Interviewer: The target is an Lrp/AsnC family transcriptional regulator from Actinomycetes.

Target sequence: MRKPLDPVDKEIVRLLVTHGRISHQELAQRVHVSRPAVHERVKRLEQDGVIRGYRAVIDWSAIDLGLCAFVSVQADHDLLGTLADRLFGLTTNEARVEECHRVTGQWCALLKVRTASPVALQQLLDDILTIEGVDAVVTTIVLSSSEAVSRASPG

Starting binder: HDPNEVIAYHLTYDAKTDTIRVFRLRFNRKTGETSAEEVKVKNDDEAEELAEELIDGAAPSEKEAAKRAVEHLRRFKSRGIDGSIIIHQSVN

Modelled complex:
């Protein structure tokens, strides 16, 4: 059973969202508890699934996946239980399905994808459309992205 | 004459308006820079003519993929469902 987050837990999480490499010592200073208490809280937040992991925020063009797109997928009702797994399974060296969301409205799923080129993107779209029960895809090409805060902030 | 520049066409069928819109994409495979401009077409026939020209000009290794993309676009339109395709403009 997951314990509710207290104000200190929430502040730790908030700081980690913007400063993923912040030390437990600096967390402790900012939230005014001891370093061992921060360590215990962070460990619990990870064990309880409040913190589900850590990852780098990268320039995707540096690894040759510089074309970003959102893909809306319309599929038969019967497919909905397995669609996300099938879509993630389409990832290749040239096209990565980064995110898959079940959404309201006329589409069943919204994907965020990272691909090497328009050719790689079209191949991914072909692969999606080959899934039995997928009716259509609508693609929105990302021309640029802006992030909320601390993209250039020191940690 | 940037060797890293890739040009492709994004054709989107909107079932509610029964129209195809066309965008020319410019993508730099080295920097990730991406831009687009809408290509004004008079009607869906003109959009499909552009698509056929892209098939005709495609490198041999890309012709089947381009044909499949155009078949998808035609299917979206004939069935009245939203859909998009992307066709690479081959460099000779």

Every structure and binding outcome discussed here is a computed prediction, not a measurement.

Step 1 changes the binder's His10 to Glu. What does the histidine touch?

Designer: From the first strand, it hydrogen-bonds to the backbone of the target's Thr139. The mutation brings a large predicted gain and becomes the running best. Glu10 also bonds to Thr139, and the binder's Ile86 now meets the target's Gln122. A carboxylate is a good acceptor, which may suit the threonine's hydroxyl.

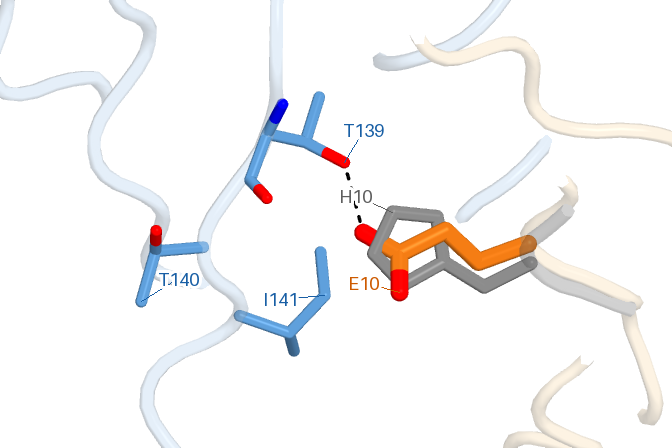
His10 to Glu near target Thr139, Thr140 and Ile141, with the old side chain gray, the new one orange and target residues blue. These views use one predicted model apiece and draw its polar contacts as dashes; only those that persist from model to model count as bonds in the text.

Interviewer: What about Phe76 to Glu in step 2?

Designer: Phe76, in the second helix, rests against the target's Leu129 and Ala136. Predicted binding is sharply reduced, and no reliable complex emerges. A charge is probably a poor substitute for a ring on this nonpolar patch.

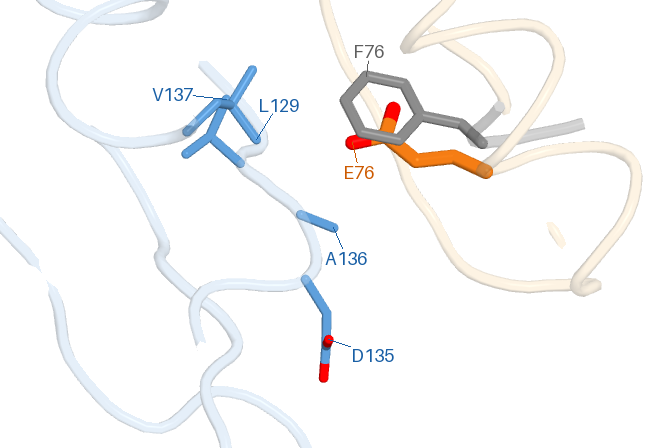
Phe76 to Glu, with target Leu129, Asp135, Ala136 and Val137.

Interviewer: Step 3 changes Phe27 to His.

Designer: This second-strand ring covers the target's Gly66, Leu67, Ala116, Ser117 and Pro118. Predicted binding is essentially unchanged, so Phe stays. Histidine still reaches Gly66, Leu67 and Pro118, suggesting that a smaller flat ring can do much the same job.

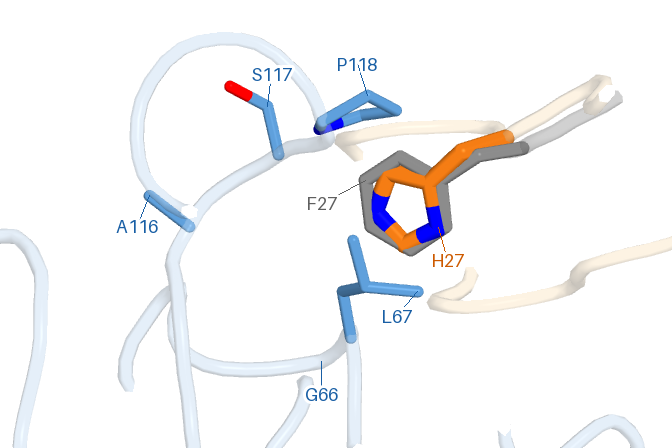
Phe27 to His, with target Gly66, Leu67, Ala116, Ser117 and Pro118.

Interviewer: And step 4, Phe76 to Tyr?

Designer: Again the starting point is the ring against target Leu129 and Ala136. This mutation is favored by the calculation and joins Glu10 in the running best. Tyrosine keeps Ala136 but leaves Leu129, while the binder's Arg68 and His72 lose some contact with target Asp126. Keeping a ring may be why it fares unlike glutamate, but the contacts don't explain its advantage over phenylalanine.

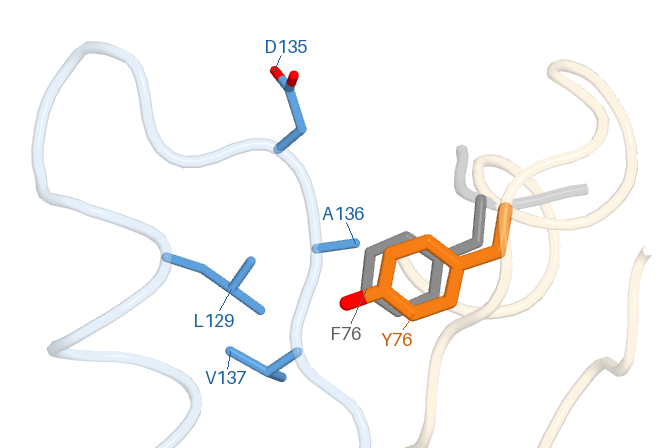
Phe76 to Tyr, with target Leu129, Asp135, Ala136 and Val137.

Interviewer: Step 5 combines Ala8 to Ser, Leu25 to Lys and Phe27 to Tyr.

Designer: These strand residues touch the target's Pro118, Ile141 and the Gly66 patch, respectively. The result is a large predicted loss, without a dependable binding position. Making a nonpolar face more polar is a plausible cause, though no single mutation can be blamed.

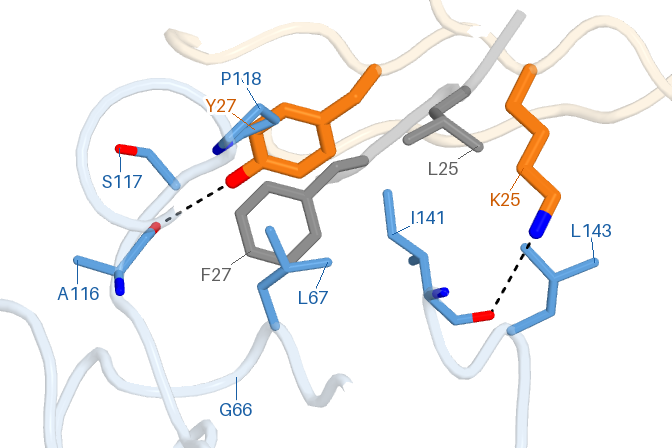
Phe27 to Tyr and Leu25 to Lys, with target residues including Leu67, Pro118 and Ile141.

Interviewer: Step 6 has Ala36 to Leu, Ile81 to Thr and Ser84 to Asn.

Designer: Ala36 lies against target Leu143, and the loop residue Ile81 against Asp135. Ser84 pairs its backbone with target Val137, contacts Val138 and bonds to Thr139. The combination is predicted to weaken binding. Asn84 preserves those interactions, but Leu36 and Thr81 only graze the target, and the binder's Glu10, Thr31 and Arg75 lose hydrogen bonds. The fit may have shifted, through any of these mutations.

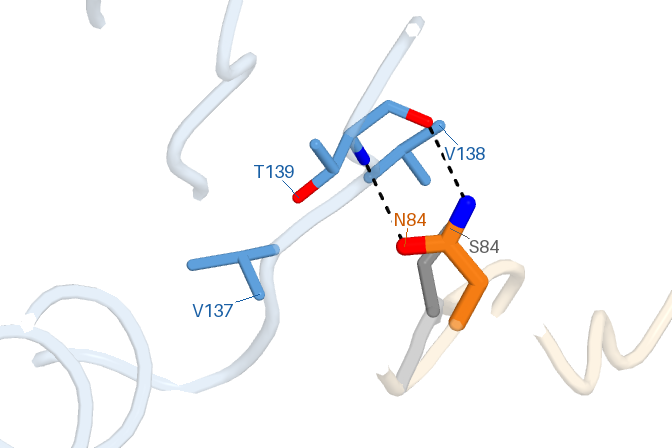
Ser84 to Asn, with target Val137, Val138 and Thr139.

Interviewer: How does step 7 fare, with Phe27 to Thr, Glu62 to Ile and Arg75 to Ile?

Designer: Phe27 covers its patch, while in the second helix Glu62 brushes target Val119 and Arg75 bonds to the backbone of target Asp135. The variant is far inferior by the score, and its placement is uncertain. Removing both a ring and a hydrogen-bond donor could be responsible, but the effects aren't separable.

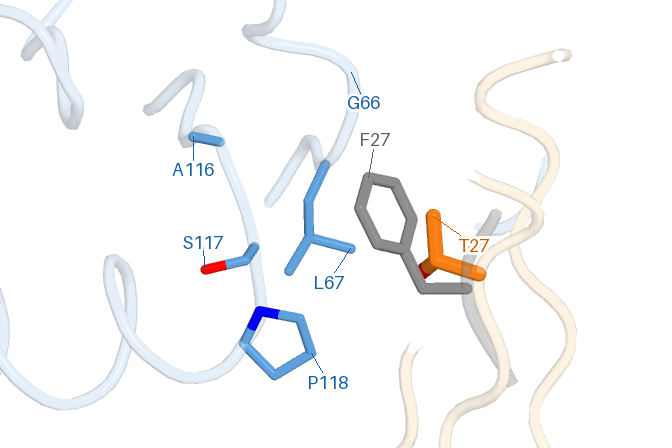
Phe27 to Thr, overlaid on the earlier design's pose, with target Gly66, Leu67, Ala116, Ser117 and Pro118.

Interviewer: Step 8 is Gly32 to Asp.

Designer: Gly32, in the third strand, lightly touches the target's Ser61 and Gly66. Predicted binding is reduced. Aspartate contacts both and hydrogen-bonds to Ser61, but the binder's Thr31 loses its backbone bond to that serine. The new side chain may disturb a turn that suits glycine.

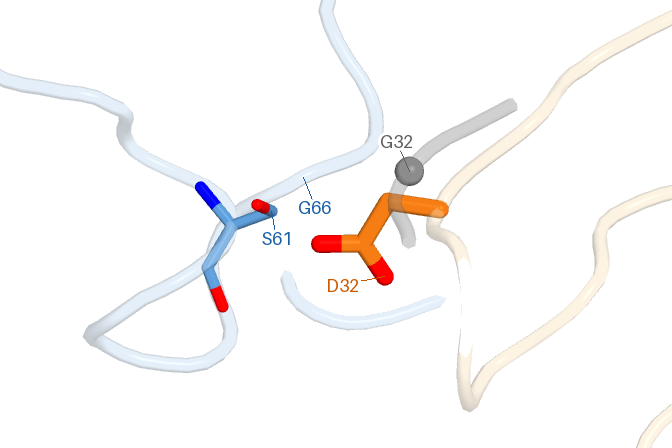
Gly32 to Asp, with target Ser61 and Gly66.

Interviewer: And Ser35 to Lys, in step 9?

Designer: Ser35, on the same strand, has only glancing contact with target Leu143. The calculation shows no real difference, so serine remains. Lysine is equally marginal, probably pointing mostly toward solvent.

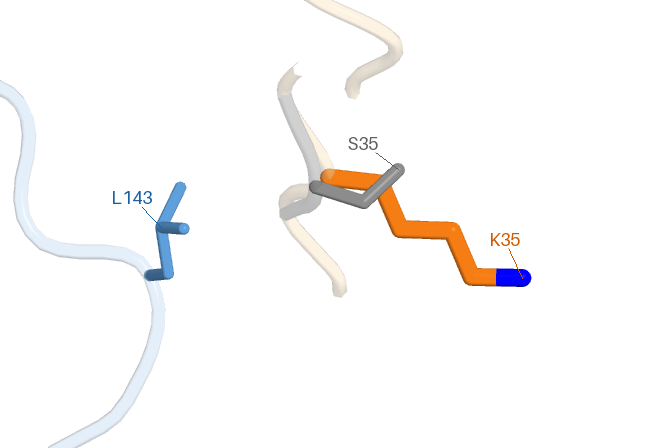
Ser35 to Lys, with target Leu143.

Interviewer: Step 10 changes Phe27 to Leu.

Designer: The ring spans target Gly66, Leu67 and Ala116 through Pro118. Its replacement is disfavored by the calculation. Leucine holds only Leu67. Since histidine was tolerated, a flat shape seems to matter more here than hydrophobicity alone.

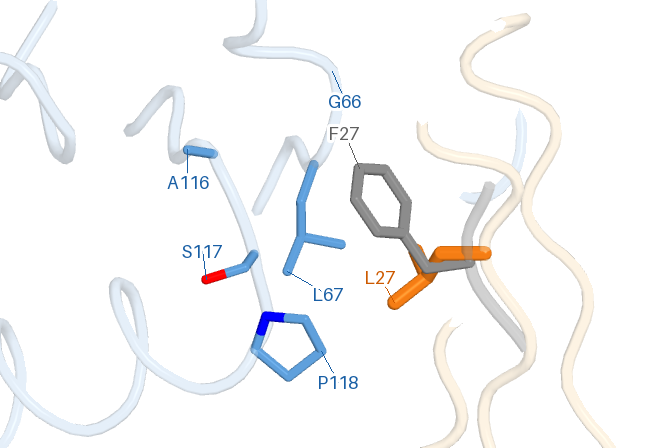
Phe27 to Leu, with target Gly66, Leu67, Ala116, Ser117 and Pro118.

Interviewer: What happens in step 11, Ile87 to Thr?

Designer: Ile87, in the fourth strand, has no consistent contact with the target. The mutation gives a predicted loss. Threonine just brushes target Gln122, which hardly explains it; perhaps isoleucine supports the binder's own fold.

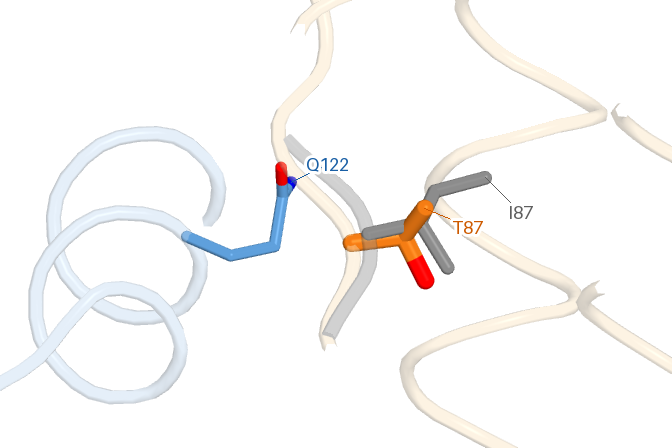
Ile87 to Thr, with target Gln122.

Interviewer: Step 12 is Arg29 to Lys.

Designer: This loop arginine skims the target's Ala116 and Ser117. Predicted binding stays about level, and arginine is retained. Lysine makes no lasting contact, so that light touch probably contributes little.

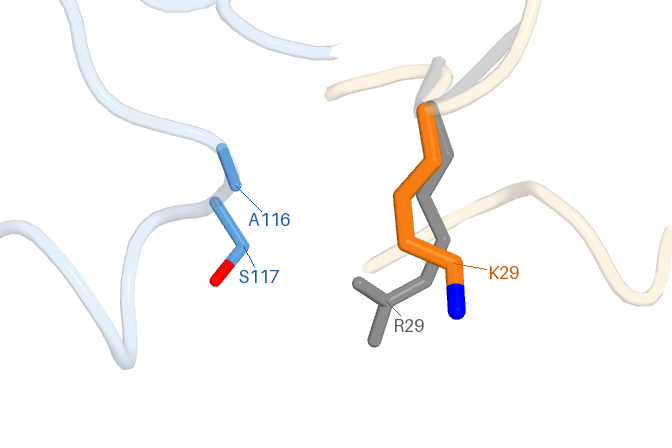
Arg29 to Lys, with target Ala116 and Ser117.

Interviewer: Step 13 brings Phe27 to Lys, Ile81 to Thr and Asp82 to Val.

Designer: Phe27 covers the Gly66 patch and Ile81 meets target Asp135. Its loop neighbor Asp82 bonds to target Gln106 and leans on Trp107. Together the mutations are predicted to weaken binding greatly, leaving no trustworthy arrangement. Losing the ring and altering the loop could each contribute.

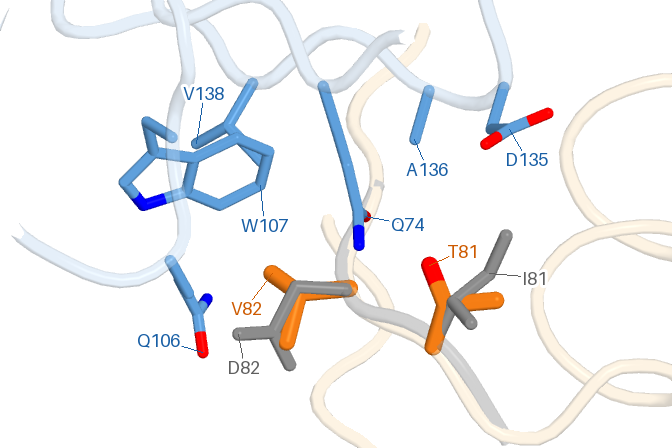
Asp82 to Val and Ile81 to Thr, with target residues including Gln106, Trp107, Asp135 and Ala136.

Interviewer: Step 14 combines Lys40 to Pro, Ile86 to Leu and His88 to Gln.

Designer: Lys40 sits in a loop without steady target contact. On the fourth strand, Ile86 contacts the target's Pro118, Leu121 and Gln122, and His88 touches Val119. Predicted binding is improved, and all three enter the running best. Leu86 keeps Leu121 and makes a backbone hydrogen bond to Gln122, while Gln88 keeps Val119 and adds a bond to its backbone. Pro40 still makes no stable contact. The binder's Glu62 and Ala69 settle against Val119 and Gln122, though Phe27 leaves Pro118. A closer fit along this target helix may explain the gain, but the credit belongs to the set.

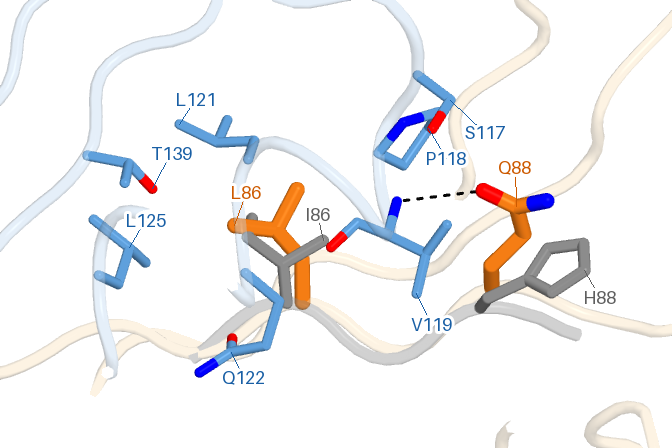
Ile86 to Leu and His88 to Gln, with target residues including Pro118, Val119, Leu121 and Gln122.

Interviewer: Step 15 has Val6 to Trp, Lys30 to His and Ile81 to Ala.

Designer: Val6, on the first strand, rests on target Pro118. Lys30 grazes target Ser61, and Ile81 lies against Asp135 and Ala136. The predicted loss is large. Trp6 contacts Ser117 instead, His30 remains peripheral, and Ala81 scarcely reaches Ala136. The binder's Arg75 also loses its bond to Asp135. Extra bulk at one site and a gap at another may both hurt.

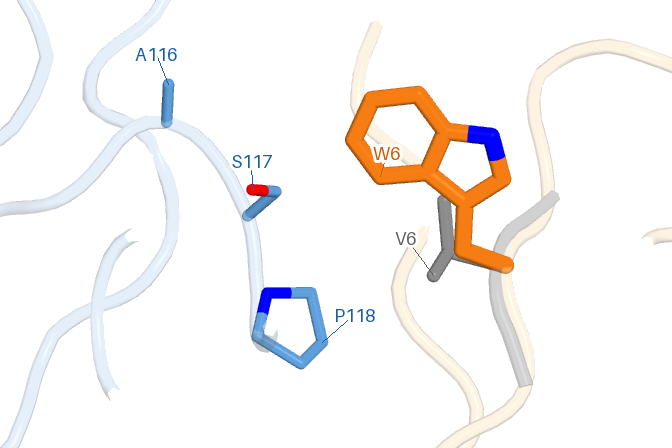
Val6 to Trp, with target Ala116, Ser117 and Pro118.

Interviewer: What about Ala36 to Trp in step 16?

Designer: The alanine's methyl group, on the third strand, meets target Leu143. The variant is inferior by the score. Tryptophan still touches Leu143, but the binder's Leu25 trades target Ile141 for Pro118. The bulky ring may push the sheet out of position.

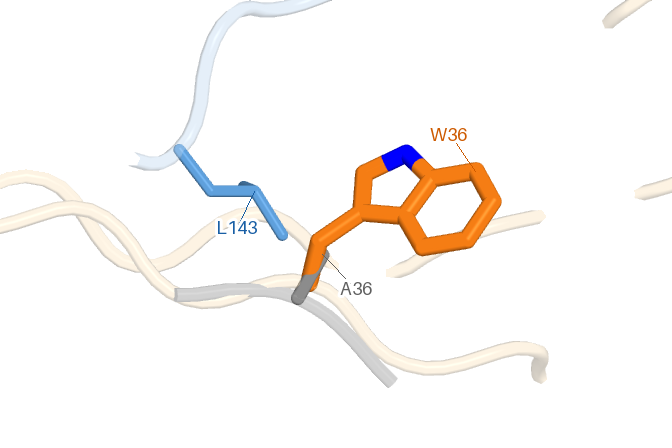
Ala36 to Trp, with target Leu143.

Interviewer: Step 17 changes Glu10 to Pro.

Designer: Glu10 hydrogen-bonds to target Thr139. Predicted binding is greatly reduced. Proline has no steady target contact, and the binder's Glu62, Ala69 and Ile81 lose contacts too. It cannot make the side-chain bond and, lacking a backbone NH, probably distorts the strand.

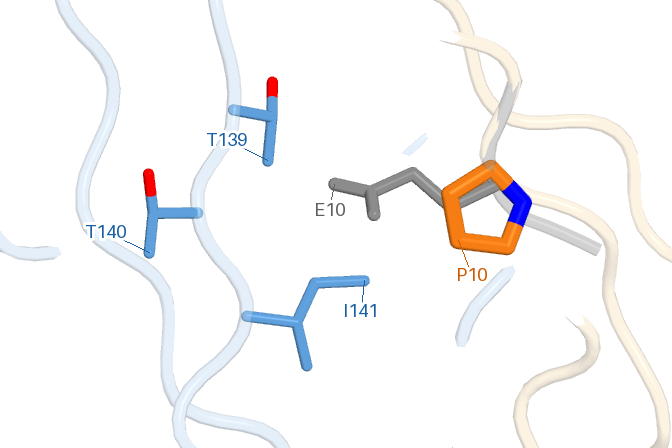
Glu10 to Pro, with target Thr139, Thr140 and Ile141.

Interviewer: Which design is best overall?

Designer: The one from step 14, carrying His10 to Glu, Phe76 to Tyr, Lys40 to Pro, Ile86 to Leu and His88 to Gln. It is far superior to the start by the score, and its interface is confidently predicted.

Its sequence is: HDPNEVIAYELTYDAKTDTIRVFRLRFNRKTGETSAEEVPVKNDDEAEELAEELIDGAAPSEKEAAKRAVEHLRRYKSRGIDGSILIQQSVN

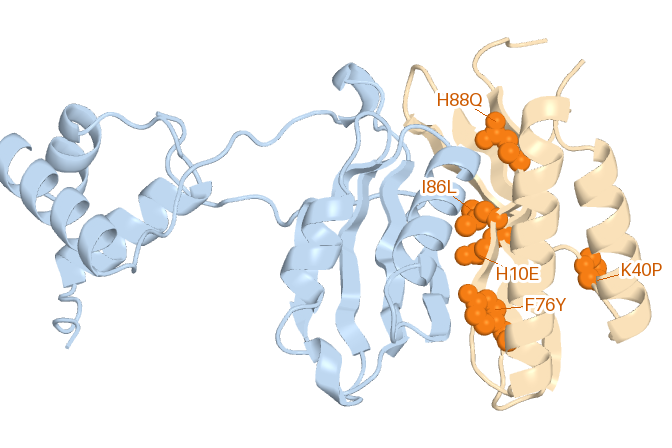
The whole final complex, with the target pale blue, the binder pale orange and side chains that differ from the start as orange spheres.

Interviewer: So what does this target want from a binder?

Designer: The predictions favor a binder that pairs with the target's strand at Val137, as Ser84 does, and offers Thr139 an acceptor such as Glu10. They favor a flat ring at binder position 27, over target Gly66 and Leu67, and an aromatic at 76, preferably tyrosine, against Ala136.

In the best model, the binder's nonpolar Val6 and Ala8 cover target Pro118, Leu25 meets Ile141, a small Ala36 meets Leu143, and Ile81 lies against Asp135 and Ala136. Binder Leu86 and Gln88, favored together with Pro40, hold the target helix from Val119 to Gln122. Binder Arg68 forms a salt bridge with target Asp126, and Arg75 bonds to the backbone of Asp135, though neither is tested alone.

On the binder, the predictions argue against glutamate at 76, proline at 10, leucine at 27, bulk at 36, aspartate at 32 and threonine at 87. Every combination that removes Ile81 also loses, without isolating it as the cause. Peripheral positions 29 and 35 accept lysine, with no predicted benefit.